# Antibody Fv substitutions against a glycosyltransferase 2-like protein

The target is a glycosyltransferase 2-like domain-containing protein from bacterial candidate phyla.

Target sequence: MVRYSDSDSKIGLVSPKIYFAKGYEFYKKRYQKSDLGKIIWYAGGLVDWKNMYATHRGVDEVDYGQYARSCDTEFATGCCLLIKKKVIDTVGLFDRNYFLYFEDLDLSIRSKNMGFKVKYYPEVYLWHKNAASSDKPGSKIQVYYQTRNRLYFGYKYATLSTKKSLFLDSLRLLKKGNPYTSGVIDYYLGRMKEGNL

Starting Fv, numbered sequentially along each chain: VH: QVQLVQSGAEVKKPGSSVKVSCKASGGTFSESIISWVRQAPGQGLEWMGGIFVMVGVANYAQKFQGRVTITADESTSTAYMELSSLRSEDTAVYYCARRLLSSPLGLDIWGQGTMVTVSS VL: DIQMTQSPSTLSASVGDRVTITCRASRDIRDLLAWYQQKPGKAPKLLIYLADILQSGVPSRFSGSGSGTEFTLTISSLQPDDFATYYCQQTLYQGEFTFGGGTKVEIK

Folding the sequences together gives this model.
């Protein structure tokens, strides 16, 4: 990744292809045993600018070479992230208000707004072991921080029309019960950083 | 027309408590955060805390944690701020101010302020 | 927490002068900044939100600019009614240190 980033002075952030480590897939029964170790966790970042959330391109897919080419990407993942010093000097580090989730997305957006490129580089790859119960899809921790931080991120970057949609969605989430409810309350009250569940 | 009307000036002894009311008119009370901001004579604005009216949950500045209680009564459209263990340094004008949940406008409506004087 | 720093703390000016007040955020707040005017003995009044949008009823001689960490409030031609103290506020979230320290605009 370092030599790749040196090839273009405008490349500011780079992330590799990342697979699930064997046995860490979100769906344990979806795959044949021969596919394990080839299940994609990250092959580029995607942003839904209408709903203000992020996903990983290729997540849960078996890799058969479909994401083998380097490209621009909407965000580089904090799981494995090369950050050029010039990016830090220009836009700073992660916003601590997120604590968990969205902080890498925010850094990528700030970097791109200053003219840096954000790249997916699949010639480097690694295997990711998710943190224990806190990284499971739908966990209390994941739902709480994604709910709160989506509102924070959304009000920071969304158009006025999307901000209105986020407000209406926040009222729905407020009624959905914890941890959704806590996430919404903590956003509006400014209870950022490490929050309460 | 939306207004916030606060209770009148108070003179208090050190060690006592004060409770300031903030009555909203013109709608939208439930869809608001009511913030409390104080200003000592000749000083700037100091955020004390706020309440998410719809859910009745408050957040407080660390400086006031343990001494301030902020509440809201939706049936009367009134928010309250109670500050306990008063000191002479608490002599200030206390404002309530509104932020709508639907808008990143900041504090678009302010109460007239309540002077609280702490003297022996 | 986001720290807001205003400069100058005091400014002397004459009627008709162009006045510029600066507010700096310790972190990128995009355009999520409000400006308030406060006259002696009165509550603050919202002038500008989203860094550059005038609140209804605010005279067009007021303008705001900036994004990220550096913001300005400008009065293009100072009027007698404009001698007041001005505060900036970050509106990204509520918290301690949300307000700048204020800038008092005095008659020269």
């Amino acid at each position: 990744m370092v030599r790749y980033s040196d090839s273009d002075s405008k490349i500011g952030l780079v992330s590799p292809k990342i697979y699930f480590a064997k046995g860490y897939e979100f769906y344990k029964k979806r795959y044949q045993k021969s596919d394990l170790g080839k299940i994609i966790w990250y092959a580029g970042g995607l942003v839904d600018w209408k709903n203000m959330y992020a996903t990983h391109r290729g997540v849960d897919e078996v890799d058969y070479g479909q994401y083998a080419r380097s490209c621009d990407t909407e965000f580089a993942t904090g799981c494995c992230l090369l950050i050029k010093k010039k990016v830090i000097d220009t836009v700073g580090l992660f916003d601590r208000n997120y604590f968990l989730y969205f902080e890498d997305l925010d850094l990528s957006i700030r970097s791109k707004n200053m003219g840096f490129k954000v790249k997916y580089y699949p010639e480097v790859y690694l295997w990711h072991k998710n943190a224990a119960s806190s990284d499971k899809p739908g966990s209390k921790i994941q739902v709480y921080y994604q709910t709160r931080n989506r509102l924070y991120f959304g009000y920071k970057y969304a158009t006025l029309s999307t901000k209105k949609s986020l407000f209406l969605d926040s009222l729905r989430l407020l009624k959905k019960g914890n941890p959704y409810t806590s996430g919404v309350i903590d956003y509006y009250l400014g209870r950022m950083k490490e929050g309460n569940l | 027309q939306v207004q916030l009307v606060q209770s009148g000036a108070e003179v208090k002894k050190p060690g006592s408590s004060v409770k300031v009311s903030c009555k909203a008119s013109g709608g939208t009370f439930s869809e608001s955060i009511i913030s409390w901001v104080r200003q000592a004579p000749g000083q700037g604005l100091e955020w004390m805390g706020g309440i998410f009216v719809m859910v009745g949950v408050a957040n407080y500045a660390q400086k006031f944690q343990g001494r301030v209680t902020i509440t809201a009564d939706e049936s009367t459209s009134t928010a309250y701020m109670e500050l306990s263990s008063l000191r002479s340094e608490d002599t200030a004008v206390y404002y309530c101010a509104r932020r709508l949940l639907s808008s990143p406008l900041g504090l678009d409506i302010w109460g007239q302020g309540t002077m609280v004087t702490v003297s022996s | 927490d986001i720290q807001m720093t205003q400069s100058p703390s005091t400014l002397s000016a004459s009627v008709g002068d162009r006045v510029t007040i600066t507010c700096r955020a310790s972190r990128d707040i995009r355009d999520l900044l409000a400006w308030y005017q406060q006259k002696p003995g009165k509550a603050p009044k919202l002038l500008i939100y989203l860094a550059d949008i005038l609140q209804s009823g605010v005279p067009s001689r007021f303008s705001g600019s900036g994004s990220g960490t550096e913001f300005t409030l400008t009065i293009s031609s100072l009027q007698p009614d404009d001698f007041a103290t001005y505060y900036c506020q970050q509106t990204l979230y509520q918290g301690e240190f949300t307000f700048g320290g204020g800038t008092k605009v005095e008659i020269k």

All structures are computed, and each effect comes from comparing predicted interfaces rather than from measurement.

## 1. Heavy-chain Asn59 to leucine

The first mutant has leucine in place of heavy-chain Asn59, a CDR-H2 residue that packs against target Leu189 and hydrogen-bonds to its backbone and to Arg191. The result is a large loss of predicted affinity, and the starting design remains the current lead. Leucine keeps the packing but cannot form these bonds, which probably explains the loss. Heavy-chain Phe52 also parts from target Leu174.

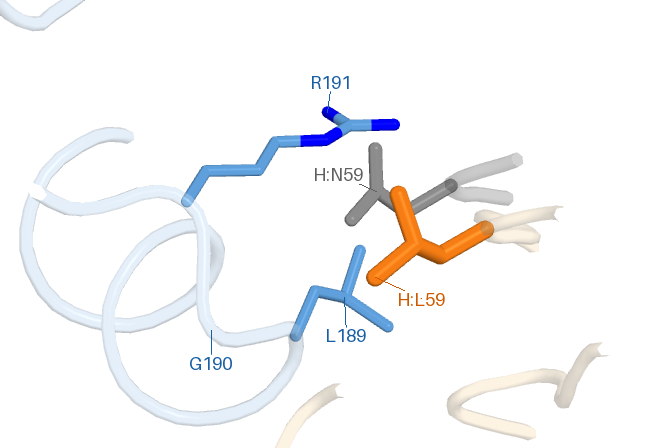
Leucine (orange) in place of heavy-chain Asn59 (gray), with target Leu189, Gly190 and Arg191 (blue). In every panel, a dashed line is a polar contact in that particular model; the text counts only contacts that most of the models share.

## 2. Heavy-chain Phe52 to leucine

Leucine goes in place of heavy-chain Phe52 in CDR-H2, which contacts target Leu174, Ile185, Tyr188 and Leu189. This mutant probably binds about as strongly as the current lead, by prediction, and is not retained. Leucine gives up only Leu174, suggesting that this hydrophobic patch needs no aromatic partner.

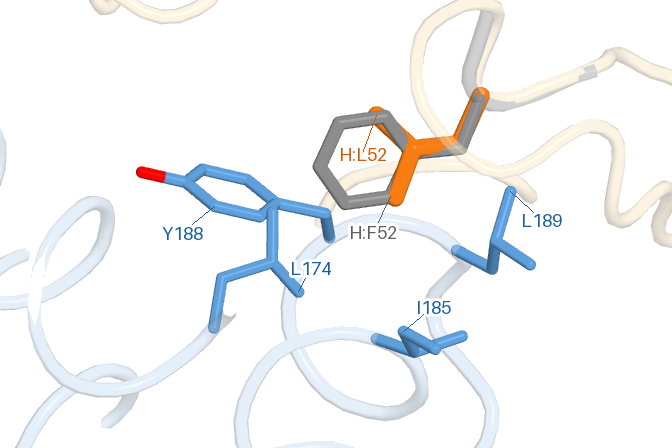
Leucine at heavy-chain 52, with target Leu174, Ile185, Tyr188 and Leu189.

## 3. Light-chain Arg30 to valine

Valine takes the place of light-chain Arg30 in CDR-L1, which packs against target Lys156 and Tyr157 and hydrogen-bonds to the Lys156 backbone. Predicted binding stays roughly level, and arginine is kept. Valine preserves the packing without the bond, so the long, charged side chain appears dispensable.

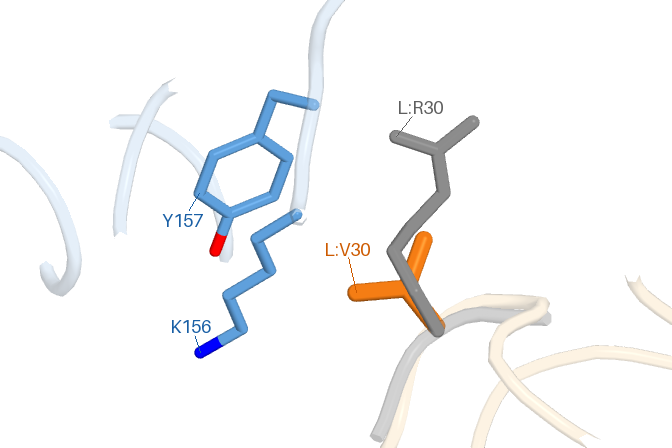
Valine at light-chain 30, with target Lys156 and Tyr157.

## 4. Light-chain Gln94 to leucine

This mutant carries leucine in place of light-chain Gln94, a CDR-L3 residue that only grazes target Tyr188, Leu189 and Gly190. The predicted effect on binding is positive, and it becomes the current lead. Leucine settles against target Tyr187 and Tyr188, plausibly burying nonpolar surface. Heavy-chain Asn59 loses its bond to target Arg191, suggesting that its bond to the Leu189 backbone matters more.

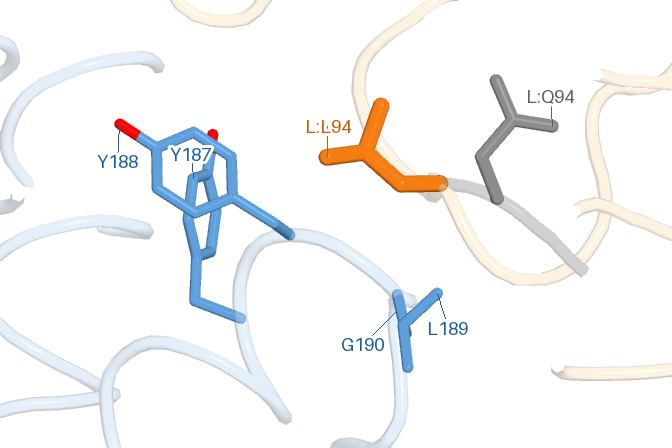
Leucine at light-chain 94, with target Tyr187, Tyr188, Leu189 and Gly190.

## 5. Heavy-chain Ile33 to leucine, light-chain Leu94 to isoleucine

Leucine goes in place of heavy-chain Ile33 (CDR-H1), which contacts target Tyr188, and isoleucine in place of light-chain Leu94, which contacts Tyr187 and Tyr188. With both included, the binder is expected to underperform the current lead, so neither is kept. The new leucine scarcely reaches Tyr188, and the isoleucine holds only Tyr187. Branching may matter around Tyr188, though the two effects cannot be separated.

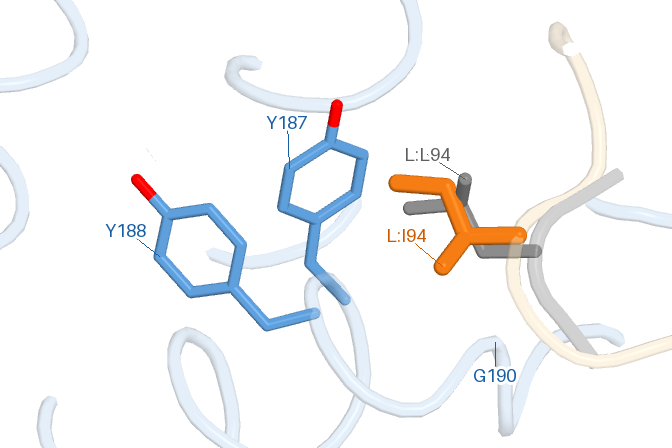
Isoleucine at light-chain 94, with target Tyr187, Tyr188 and Gly190.

## 6. Light-chain Leu32 to phenylalanine

Phenylalanine is placed at light-chain Leu32 in CDR-L1, which rests on target Tyr155. Predicted affinity is near parity, and leucine stays. The ring contacts target Lys156 instead, heavy-chain Asn59 regains its bond to target Arg191, and light-chain Leu92 leaves target Tyr152. These exchanges may cancel out.

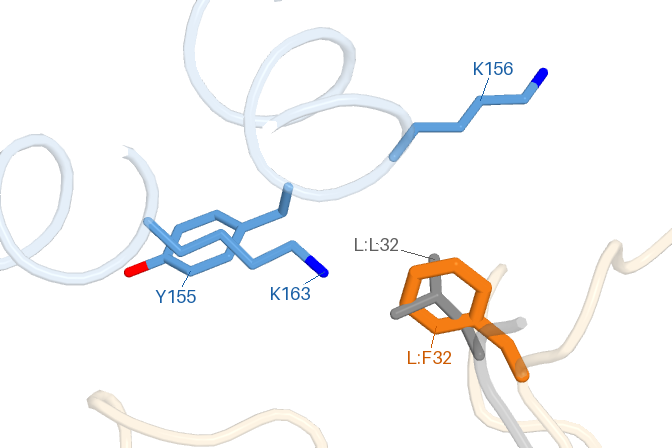
Phenylalanine at light-chain 32, with target Tyr155, Lys156 and Lys163.

## 7. Heavy-chain Ser102 to asparagine

Asparagine takes the place of heavy-chain Ser102, which lies against target Phe167 from CDR-H3. The mutant is predicted to bind less strongly and is set aside. Asparagine still touches Phe167, so the contacts offer no explanation, although a larger side chain may fit less comfortably.

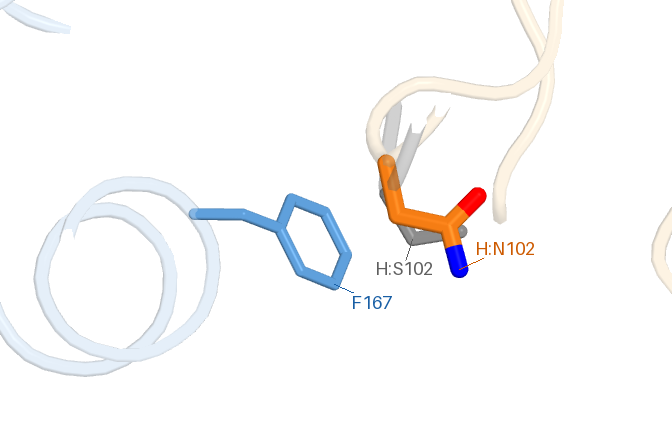
Asparagine at heavy-chain 102, with target Phe167.

## 8. Heavy-chain Leu101 to phenylalanine

This mutant has phenylalanine in place of heavy-chain Leu101, a CDR-H3 residue touching target Phe167 and Tyr188. Modelled binding drops sharply, and the current lead stands. The ring keeps Tyr188 but trades Phe167 for Leu171, while heavy-chain Val55 loses target Leu174. It is probably too bulky for the space leucine fills.

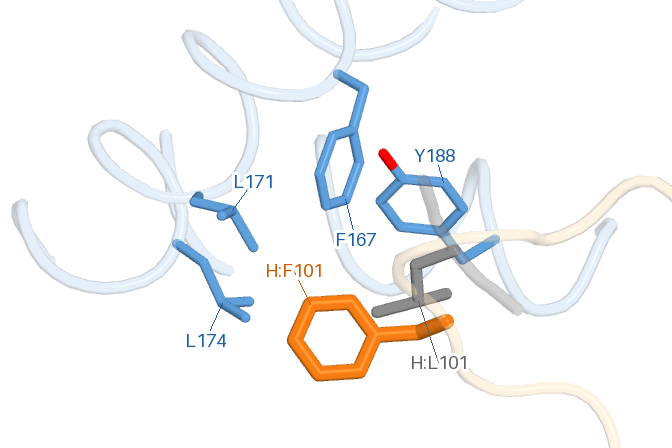
Phenylalanine at heavy-chain 101, with target Phe167, Leu171, Leu174 and Tyr188.

## 9. Heavy-chain Val57 to threonine, light-chain Leu94 to asparagine

Threonine goes in place of heavy-chain Val57 (CDR-H2), which contacts target Ile185 and Leu189, and asparagine in place of light-chain Leu94, beside target Tyr187 and Tyr188. Their predicted effect is negative, and both are discarded. Threonine keeps valine's partners, whereas asparagine leaves the tyrosines and merely brushes target Gly190. Heavy-chain Asn59 regains its bond to target Arg191. Either polar replacement could be costly on this hydrophobic surface.

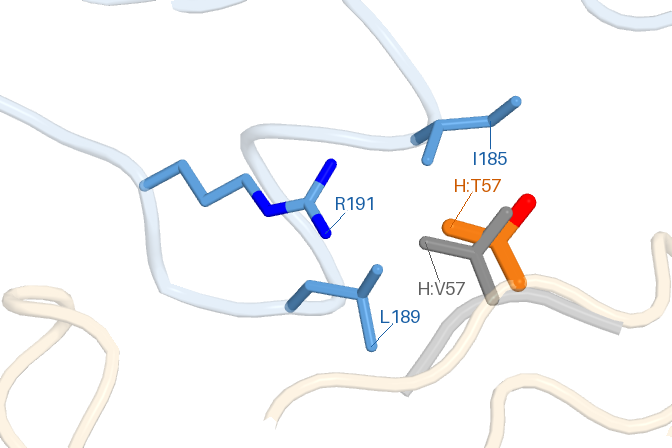
Threonine at heavy-chain 57, with target Ile185, Leu189 and Arg191.

## 10. Heavy-chain Ala58 to tyrosine, Ser102 to tryptophan

Tyrosine takes the place of heavy-chain Ala58 (CDR-H2), whose backbone bonds to target Arg191, and tryptophan that of heavy-chain Ser102, next to target Phe167. Carrying this pair, the binder is expected to fall far below the current lead, which stands. Both interactions persist, leaving the decline unexplained. Crowding at 102 would agree with the asparagine mutant, but tyrosine may also contribute.

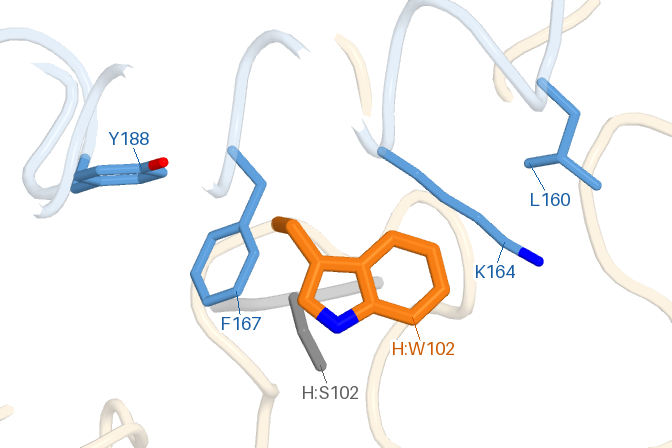
Tryptophan at heavy-chain 102, with target Leu160, Lys164, Phe167 and Tyr188.

## 11. Light-chain Tyr93 to glutamine

Glutamine goes in place of light-chain Tyr93 in CDR-L3, which in the current lead contacts target Asn97 and Tyr152. Predicted affinity shows a gain, and the mutant becomes the current lead. Glutamine hydrogen-bonds to the backbone of target Gly190, a loop residue that may suit a flexible amide. New packing may also help: heavy-chain Pro104 meets target Tyr188, and light-chain Leu32 and Ile53 meet target Lys156 and Leu160, respectively.

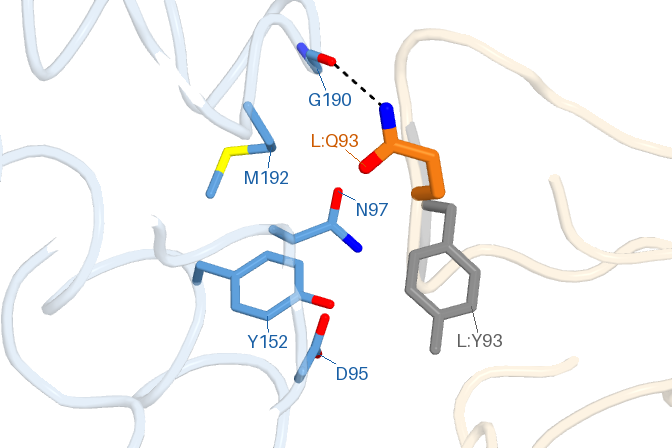
Glutamine at light-chain 93, with target Asp95, Asn97, Tyr152, Gly190 and Met192.

## 12. Light-chain Gly95 to proline

This mutant has proline in place of light-chain Gly95, a CDR-L3 residue in faint contact with target Leu189 and Gly190. It is predicted to bind less strongly, so glycine stays. Proline packs against Gly190, and other contacts reshuffle: light-chain Thr91 gains a backbone bond to target Tyr155, while heavy-chain Val57 and Pro104 leave target Ile185 and Tyr188. Proline's restricted backbone may shift the whole fit.

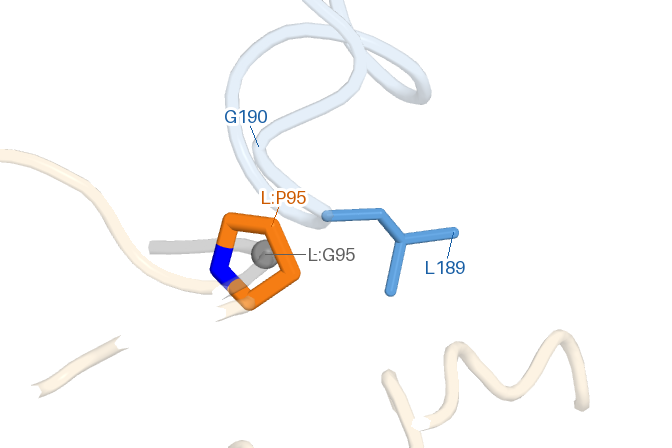
Proline at light-chain 95, with target Leu189 and Gly190.

## 13. Heavy-chain Asn59 to arginine, light-chain Leu32 to isoleucine

Arginine goes in place of heavy-chain Asn59, which touches target Leu189 and bonds to its backbone, and isoleucine in place of light-chain Leu32, now against target Lys156. Predicted binding falls steeply, and neither is retained. The complex is too uncertain for contacts to be assigned. Arginine near target Arg191 could be repulsive, and Asn59 has already proved sensitive, but isoleucine's share is unknown.

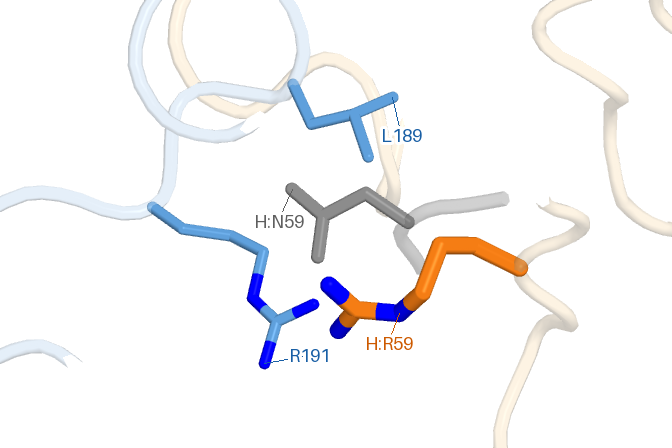
Arginine at heavy-chain 59, with target Leu189 and Arg191.

## 14. Heavy-chain Leu105 to tyrosine

Tyrosine takes the place of heavy-chain Leu105 in CDR-H3, which contacts target Tyr155. The computed effect on binding is about neutral, and leucine is kept. Tyrosine additionally reaches target Lys163, and light-chain Asp28 and Gln93 gain packing. Losses elsewhere, including the bond from light-chain Arg30 to target Lys156, may offset this.

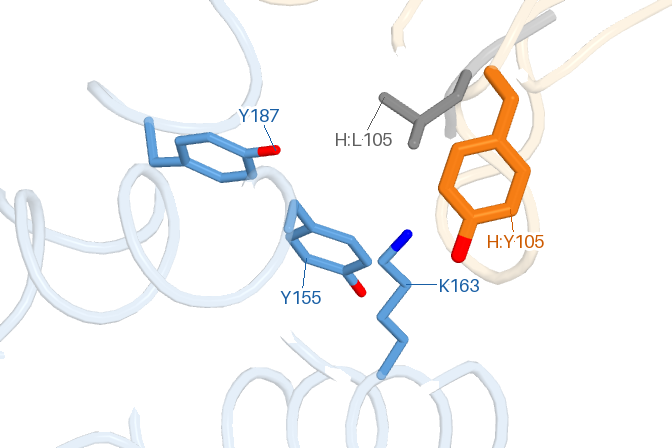
Tyrosine at heavy-chain 105, with target Tyr155, Lys163 and Tyr187.

## 15. Light-chain Arg30 and Leu32 to asparagine

Asparagines go in place of light-chain Arg30, which contacts target Tyr157 and Lys156 and bonds to the latter's backbone, and Leu32, which rests on Lys156. With both included, the binder is expected to outbind the current lead, and it takes over that role. Asn30 preserves arginine's interactions, while Asn32 and the backbone of light-chain Asp28 also bond to Lys156. Light-chain Gln93 gains a bond to target Asn97. This polar network plausibly outweighs some lost hydrophobic packing, though neither substitution can be credited alone.

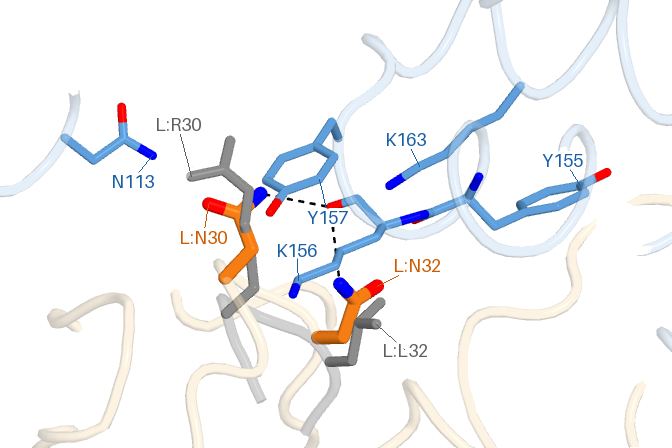
Asparagines at light-chain 30 and 32, with target Asn113, Tyr155, Lys156, Tyr157 and Lys163.

## 16. Heavy-chain Pro104 to glutamate, light-chain Leu92 to threonine

Glutamate goes in place of heavy-chain Pro104 (CDR-H3), which touches target Tyr155, and threonine in place of light-chain Leu92 (CDR-L3), which touches target Tyr152 and Lys156. Predicted affinity suffers a large loss, and both are dropped. Glutamate keeps Tyr155 and bonds to target Tyr187, but threonine makes no lasting contact, and light-chain Asp28 leaves target Arg110 and Lys156. Lost packing at 92 or a partly buried charge at 104 could be responsible.

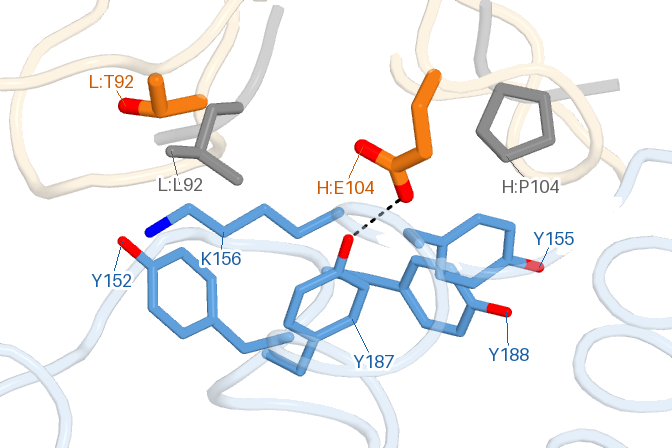
Glutamate at heavy-chain 104 and threonine at light-chain 92, with target Tyr152, Tyr155, Lys156, Tyr187 and Tyr188.

## 17. Light-chain Leu92 to phenylalanine

Phenylalanine takes the place of light-chain Leu92, against target Tyr152 and Lys156. The mutant is predicted to bind much less strongly, so leucine stays. The ring keeps both partners, but light-chain Asp28 loses target Arg110 and Lys156, and light-chain Asn30 stops packing against Lys156. Leucine's particular size may allow CDR-L1 to seat properly.

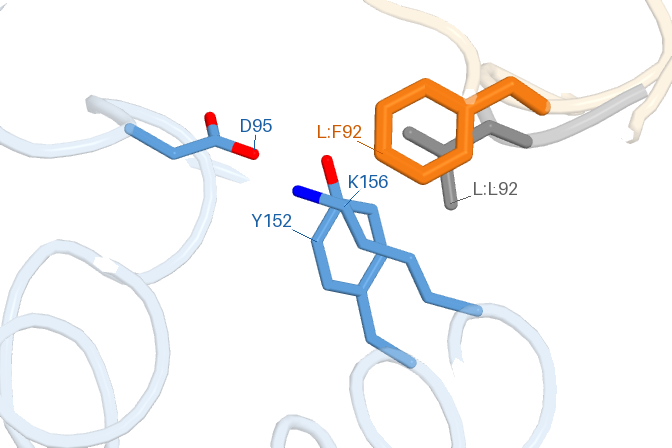
Phenylalanine at light-chain 92, with target Asp95, Tyr152 and Lys156.

## Best design and target preferences

The best design is mutant 15, with light-chain Asn30, Asn32, Gln93 and Leu94 and an unchanged heavy chain. Its interface is confidently modelled, and its predicted binding is far stronger than that of the starting design.

Final sequence: VH: QVQLVQSGAEVKKPGSSVKVSCKASGGTFSESIISWVRQAPGQGLEWMGGIFVMVGVANYAQKFQGRVTITADESTSTAYMELSSLRSEDTAVYYCARRLLSSPLGLDIWGQGTMVTVSS VL: DIQMTQSPSTLSASVGDRVTITCRASRDINDNLAWYQQKPGKAPKLLIYLADILQSGVPSRFSGSGSGTEFTLTISSLQPDDFATYYCQQTLQLGEFTFGGGTKVEIK

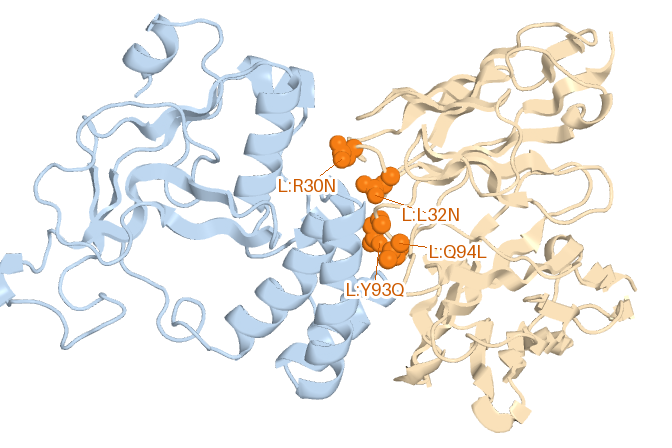
The final complex, with the target pale blue, the binder pale orange and side chains that differ from the start as orange spheres.

The predictions favor closely fitted nonpolar side chains against the target's helical surfaces: leucine at light-chain 94 for Tyr187 and Tyr188, at heavy-chain 101 for Phe167 and Tyr188, and at light-chain 92 for Tyr152 and Lys156. Heavy-chain Ile33, Val55, Val57 and either phenylalanine or leucine at 52 complete the hydrophobic packing.

Against the target's backbone they favor neutral amides: heavy-chain Asn59 for Leu189, light-chain Gln93 for Gly190, and light-chain Asn30 and Asn32 together for Lys156. They argue against replacing heavy-chain Asn59, enlarging heavy-chain Ser102, placing phenylalanine at heavy-chain 101 or light-chain 92, and stiffening light-chain Gly95 with proline.